User: The target is the ElaA protein from Psychrobacillus, possibly just one domain of it. The site is mostly loops, with some strand residues, and the binder is a nanobody.

Target: MVTELLKFQEFSIERLYEVLKLRVDVFVIEQNCAYPELDAFDQYAMHLLFIEQDEVIAYSRIFPPGEMYEECTIGRVIVKEKARGKGLAKQLMQKSIDEAERLWGVDRIKICAQSHLENLYSSLGFECTSDEFLEDGIPHIYMIRKKHSN

Starting nanobody: QVQLQESGGGLVQAGGSLRLSCAASGGTDHIEVMAWFRQAPGKAREFAAGIRVRSGRTDYEDSVKGRFTISRDNAKNTMYLQMNSLKPEDTAVYYCAASHRLGGPFAFIERIKDYWGKGTQVTVSS

Backbone model:
Amino acid sequence: MVTELLKFQEFSIERLYEVLKLRVDVFVIEQNCAYPELDAFDQYAMHLLFIEQDEVIAYSRIFPPGEMYEECTIGRVIVKEKARGKGLAKQLMQKSIDEAERLWGVDRIKICAQSHLENLYSSLGFECTSDEFLEDGIPHIYMIRKKHSN
Amino acid sequence: QVQLQESGGGLVQAGGSLRLSCAASGGTDHIEVMAWFRQAPGKAREFAAGIRVRSGRTDYEDSVKGRFTISRDNAKNTMYLQMNSLKPEDTAVYYCAASHRLGGPFAFIERIKDYWGKGTQVTVSS
């Protein structure tokens, strides 16, 4: 498995299309949730890809502090269906956290998480900071992870 | 849902001043940015001024810099636009907008369009 971290401008056209298709297939089609999934933020993000045999099998989108929130944020977390059940979601999030810390020295990360994934994100040190709310008809919570001291 | 209500519009002579208010109510706890947009007759709606709720950072469209001042009272969940040295070309419907996400440069807040007020008319006579 190969890990790549790309700026928007570093994508090949083919890889960009693959990632955007994967996001629409998961967040719009699989979740049966019609919304503008391409939200014009991709140009300002880092894109983390897990690649196996030249295929993107997991993906996340990572923003520096001050771009989407005052905090750094991670979103669009995907593990391709054929790769699910192998702990890759936790590995992807941990790698996302590590890269954000390496790139920007962040001390906190804010996410807008689907409520049903709260236990996954809690296992990575995220704590819920809001009541549940609907985003495009899907229950969400905000969570924050603070960099822990040694 | 966040609800936004503008007030303070009206008729004013050129060179005069007005202060617009935008009261936010509902689920306001996670608003990251608030802004004023304006729409002159026969023109597209355009950004005028914006404020990041948590940092207090502000930005202004070039034609209003030095004349308009955006501010926010966090305790009242109310944003203000102090408009000084008004010109006839400032005549427009002024809309309050808010978002749960920053939009990069304030000019791109329209991409996030979470909540809008109904607008308040400002008319500047010569």

How do they meet?

Expert: All structures and binding effects here are computed predictions, not measurements. Numbering is sequential along each chain, not by an antibody scheme.

In the binder's CDR1, His30 rests on target Tyr142, and Glu32 pairs with target Lys110. In CDR2, Arg54 pairs with target Glu71. CDR3 lies against target Asp39, Ala40, Phe41, Gly66, Met68 and Tyr69. Each step is compared with the parent sequence, the best binder design so far.

User: What does p.Lys113Met in CDR3 do?

Expert: The modelled interaction gets stronger, and the swap is kept. Neither side chain touches the target steadily, so the effect may be indirect. Elsewhere, binder Gly103 and Gly104 gain backbone hydrogen bonds to the backbone of target Glu67, and binder Phe106 settles against target Ala40.

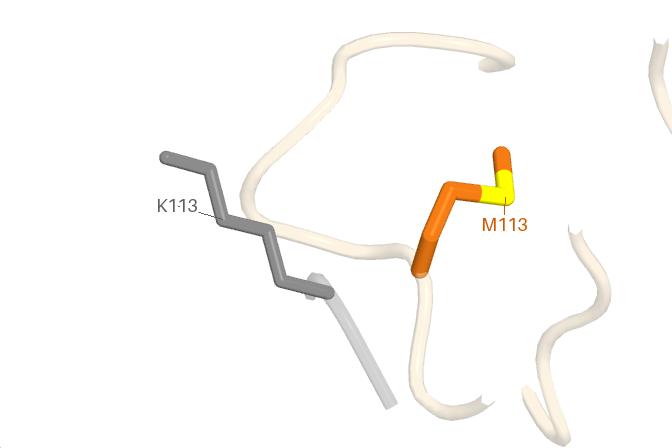
Close-up of p.Lys113Met, with the old side chain gray and the new one orange; target residues are blue in close-ups, but none is near enough here. The close-ups each come from a single predicted structure, whose polar contacts are dashed; a bond that most other predictions lack is treated as absent in the text.

User: And p.Phe106Tyr, also in CDR3?

Expert: It ranks higher and joins the parent sequence. The ring still lies against target Ala40, Phe41 and Tyr44, and now hydrogen-bonds to that alanine's backbone. Tyrosine's hydroxyl probably adds a polar anchor without sacrificing aromatic packing.

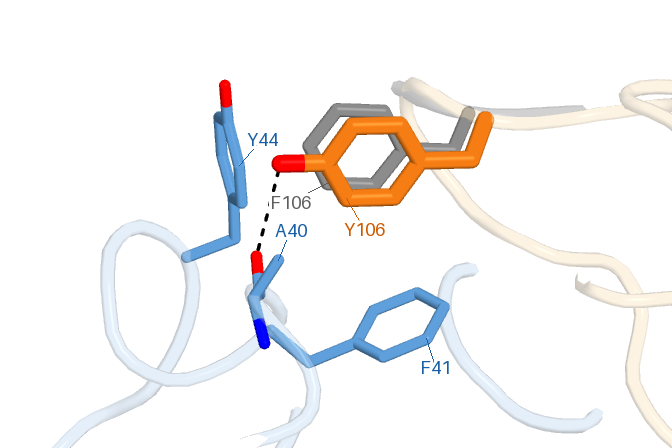
The p.Phe106Tyr swap beside target Ala40, Phe41 and Tyr44.

User: What about p.Arg54Ser in CDR2 with p.Gly104Asp and p.Ile112Leu in CDR3?

Expert: This variant is far less likely to bind, by the model, and is dropped. In the parent, these positions respectively pair with target Glu71, bond to target Glu67 and touch target Phe41. The variant cannot be placed reliably, so its contacts are unknown and no single swap takes the blame.

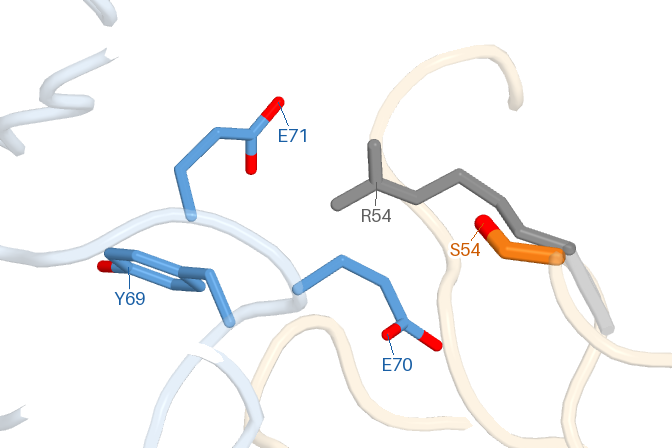
The p.Arg54Ser swap laid onto the parent's pose, near target Tyr69, Glu70 and Glu71.

User: And p.Arg54Ser alone?

Expert: Computed binding goes down sharply, so arginine stays. Serine still touches target Glu70 but, being short and neutral, loses the salt bridge to target Glu71. A new hydrogen bond from binder His30 to target Thr129 apparently cannot compensate.

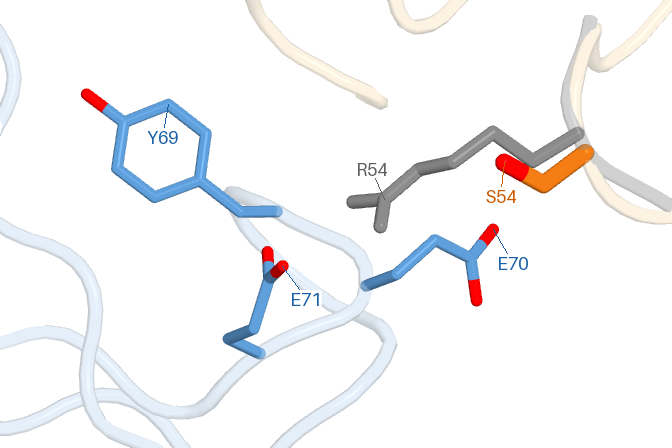
The p.Arg54Ser swap with target Tyr69, Glu70 and Glu71.

User: How does p.Glu32Gln in CDR1 fare?

Expert: It ranks far lower and is discarded. Glutamate lies against target Tyr69 and forms a salt bridge with target Lys110, while the glutamine variant has no dependable pose. The side chains are similar in size, so the negative charge seems important despite the nearby target Glu70 and Glu71.

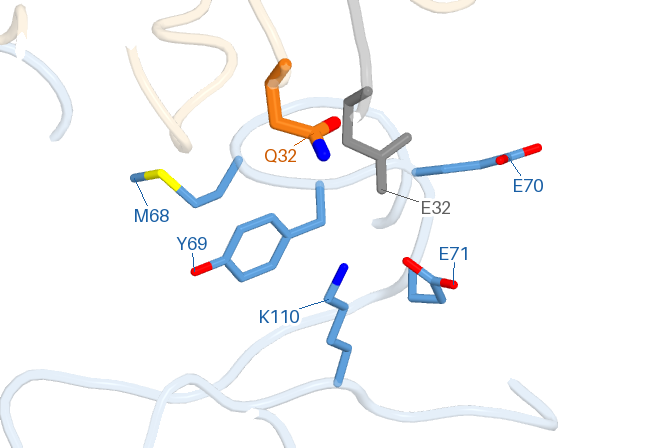
The p.Glu32Gln swap among target Met68, Tyr69, Glu70, Glu71 and Lys110.

User: What of p.Val53Ile in CDR2 with p.Arg101Val and p.Ile109Arg in CDR3?

Expert: This is expected to be a stronger binder, and all three are carried forward. Binder Arg101 by now touches only target Met68, whereas valine's compact hydrophobic side chain also meets target Tyr69. Positions 53 and 109 make no lasting contact before or after, and binder Ile112 leaves target Phe41. This step cannot show which swap helps.

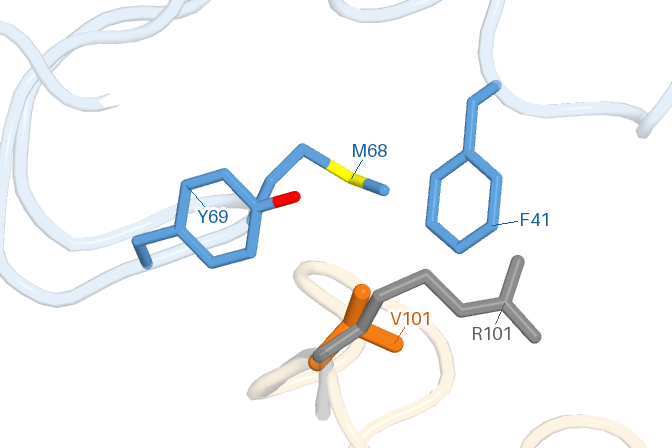
The p.Arg101Val swap beside target Phe41, Met68 and Tyr69.

User: Suppose p.Glu32Thr in CDR1 comes with p.Leu102Asp and p.Tyr106Phe in CDR3?

Expert: The modelled interaction gets much weaker, and the parent sequence stands. No trustworthy pose emerges. The swaps remove the charge facing target Lys110 and the hydroxyl near target Ala40, and put an acid where leucine nestles against target Gly66, Met68, Tyr69 and Glu70. Any of these could contribute.

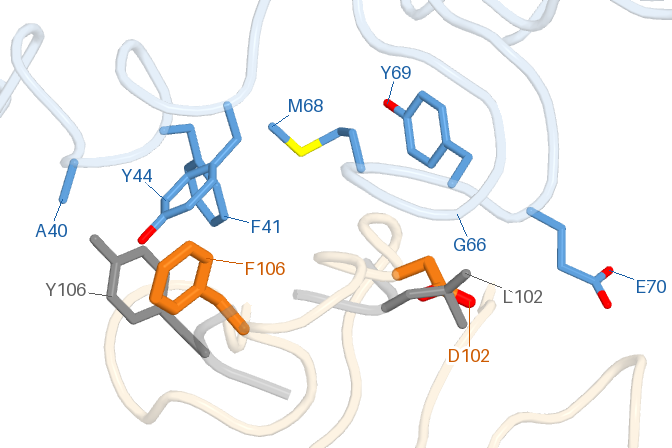
The p.Leu102Asp and p.Tyr106Phe swaps with target Ala40, Phe41, Tyr44, Met68 and Tyr69.

User: And p.Val33Ala in CDR1?

Expert: The ranking is about the same, so valine remains. Neither residue engages the target steadily, and a new contact between binder His30 and target Ser130 brings no evident benefit.

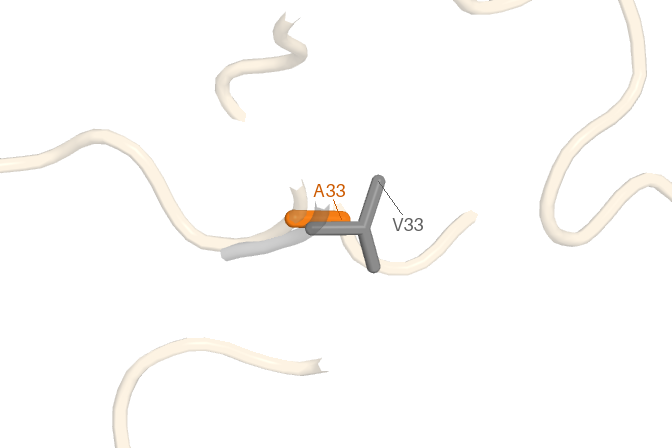
The p.Val33Ala swap, with no target residue close enough to draw.

User: What about p.Arg54Phe and p.Ser55Asn in CDR2, plus p.Tyr106Phe?

Expert: Computed binding falls steeply, and none is kept. Binder Phe54 touches target Glu70 but cannot pair with target Glu71. Binder Phe106 still meets target Ala40 and Phe41, but loses the hydrogen bond and the contact with target Tyr44. Position 55 only grazes target Glu70 either way, and binder Leu102 slips off that glutamate. The lost polar bonds are plausible causes, though not isolated here.

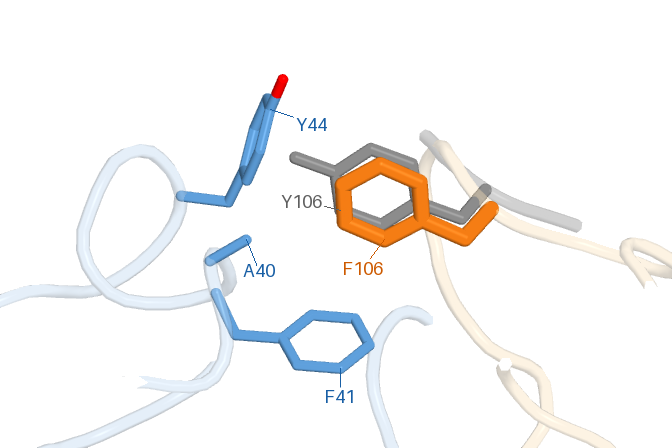
The p.Tyr106Phe swap near target Ala40, Phe41 and Tyr44.

User: How do p.Ser55Thr, p.Gly104His and p.Tyr106Val do together?

Expert: They rank far lower and are set aside. Binder Thr55 sits closer against target Glu70. Binder His104 leans on target Tyr44 and Glu67 but loses glycine's backbone bond, while the smaller Val106 keeps none of tyrosine's contacts. Binder Arg111 also loses a hydrogen bond to the backbone of target Asp39. The new packing seems a poor trade for these anchors.

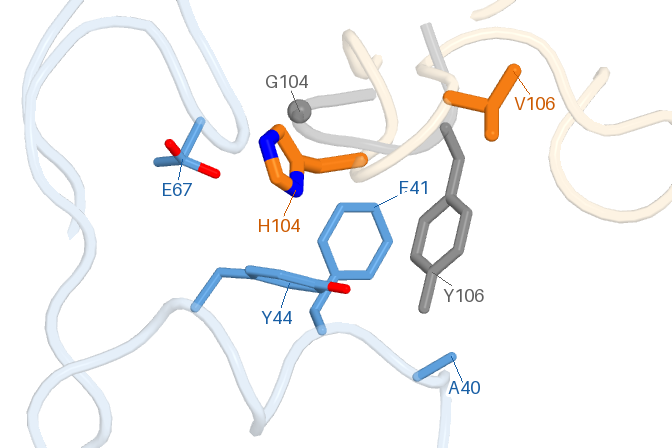
The p.Gly104His and p.Tyr106Val swaps with target Ala40, Phe41, Tyr44 and Glu67.

User: What does p.Arg54Lys do?

Expert: A weaker binder is expected, so arginine is retained. Lysine preserves both the packing on target Glu70 and the salt bridge to target Glu71, so the contacts don't explain the drop. Arginine's longer reach and broad charged group may give better geometry.

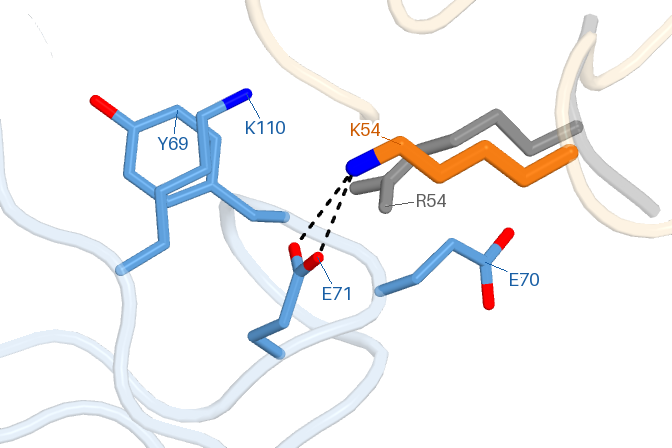
The p.Arg54Lys swap among target Tyr69, Glu70, Glu71 and Lys110.

User: And p.Gly104Leu in CDR3?

Expert: By the model, it is much less likely to bind, and glycine stays. The backbone bond to target Glu67 survives, leaving no obvious cause in the contacts. Perhaps the loop needs a shape that glycine adopts more easily than bulky residues do.

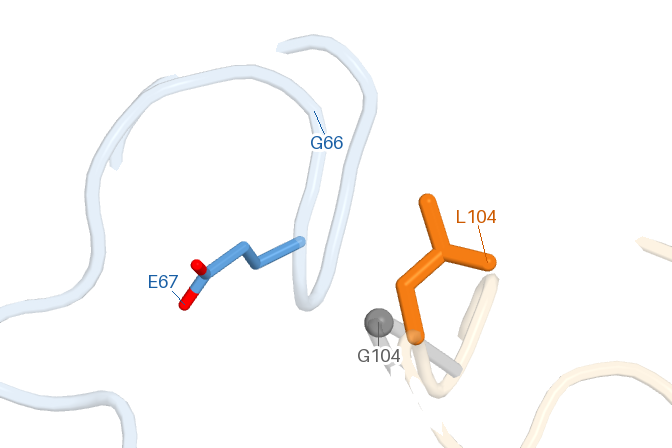
The p.Gly104Leu swap beside target Gly66 and Glu67.

User: What happens with p.Ser55Thr by itself?

Expert: Computed binding is essentially unchanged, and the swap is not adopted. Threonine's extra methyl accompanies fuller contact with target Glu70, which also gains a salt bridge from binder Arg52. The earlier triple containing this swap therefore probably suffers from its CDR3 changes.

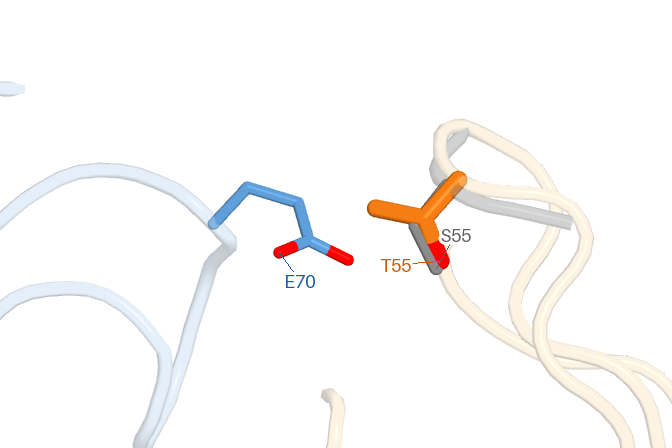
The p.Ser55Thr swap next to target Glu70.

User: And p.Arg52Lys in CDR2?

Expert: It ranks about level, leaving the parent sequence in place. Arginine only brushes target Gly66 and Glu70, and lysine makes no steady contact, so little seems to be at stake. Elsewhere, binder His100 gains contact with target Tyr142.

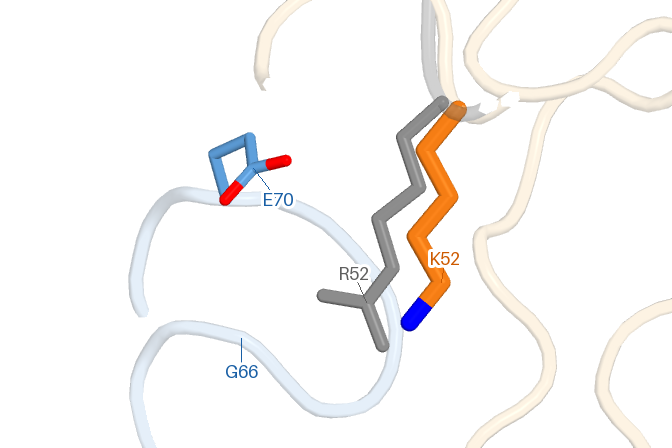
The p.Arg52Lys swap with target Gly66 and Glu70.

User: How about p.Arg54Tyr?

Expert: The modelled interaction gets weaker, and the swap is rejected. Tyrosine loses the salt bridge to target Glu71 and only skims target Glu70, which probably accounts for the drop. The contacts don't explain why it costs less than serine.

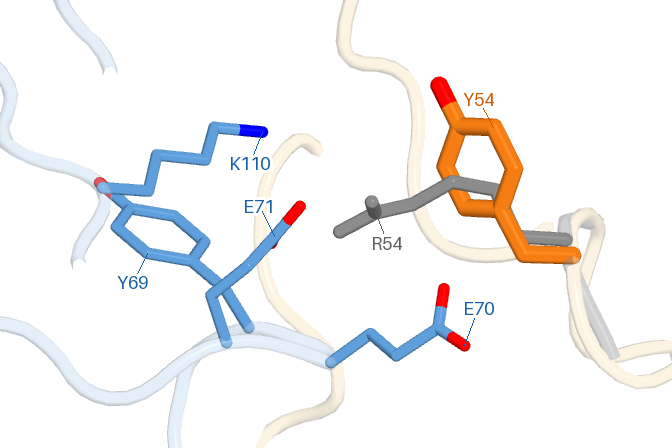
The p.Arg54Tyr swap near target Tyr69, Glu70, Glu71 and Lys110.

User: What does the reversal p.Val101Arg do in CDR3?

Expert: Predicted binding holds roughly steady, and valine stays. Arginine keeps contact with target Met68 but gives up target Tyr69. That packing thus seems dispensable, and the earlier gain may owe more to p.Val53Ile, p.Ile109Arg or both.

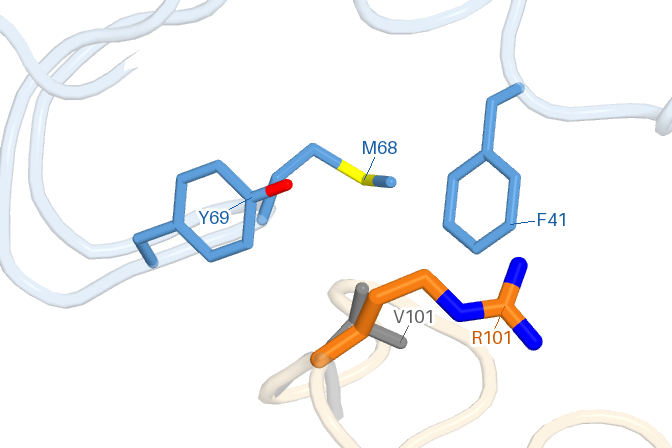
The p.Val101Arg swap beside target Phe41, Met68 and Tyr69.

User: And p.Leu102Ile, p.Gly103Phe and p.Tyr106Gly, all in CDR3?

Expert: This is expected to be a far weaker binder and is not kept. Binder Ile102 holds leucine's contacts except target Gly66. Binder Phe103 retains the backbone bond to target Glu67 and adds packing on target Phe41. Binder Gly106 loses everything tyrosine does at target Ala40, Phe41 and Tyr44, a likely cause that this step does not isolate.

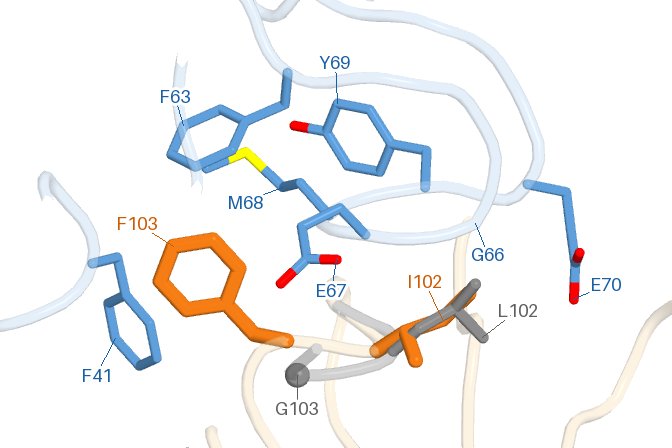
The p.Leu102Ile and p.Gly103Phe swaps with target Phe41, Phe63 and Gly66 through Glu70.

User: Which design comes out best overall?

Expert: The one carrying p.Val53Ile, p.Arg101Val, p.Phe106Tyr, p.Ile109Arg and p.Lys113Met. It ranks far higher than the start, and its interface is predicted with confidence.

Best design: QVQLQESGGGLVQAGGSLRLSCAASGGTDHIEVMAWFRQAPGKAREFAAGIRIRSGRTDYEDSVKGRFTISRDNAKNTMYLQMNSLKPEDTAVYYCAASHVLGGPYAFRERIMDYWGKGTQVTVSS

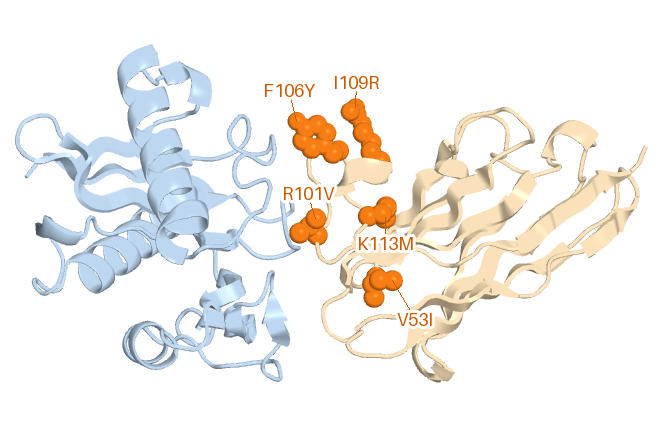
The whole complex, with the target pale blue, the binder pale orange and side chains that differ from the start as orange spheres.

User: What does this target want from a binder?

Expert: The predictions favor complementary charges: binder Glu32 facing target Lys110, and binder Arg54 facing target Glu71, where even lysine falls short. Binder His30 also contacts target Lys110, Thr129 and Tyr142, though no swap tests it.

In CDR3, they favor a backbone at positions 102 to 104 that hydrogen-bonds along target Glu67 and Met68, with glycine at 104. Hydrophobic leucine appears to suit 102, although it is changed only alongside other swaps. At 106 they favor tyrosine, which both packs against target Ala40, Phe41 and Tyr44 and bonds to the target's backbone. Methionine is preferred to lysine at 113, apparently indirectly.

Binder positions 33, 52, 55 and 101 tolerate the single swaps tried. The predictions argue against neutralizing Glu32, replacing Arg54, adding bulk at Gly104, or stripping Tyr106 of its hydroxyl or ring.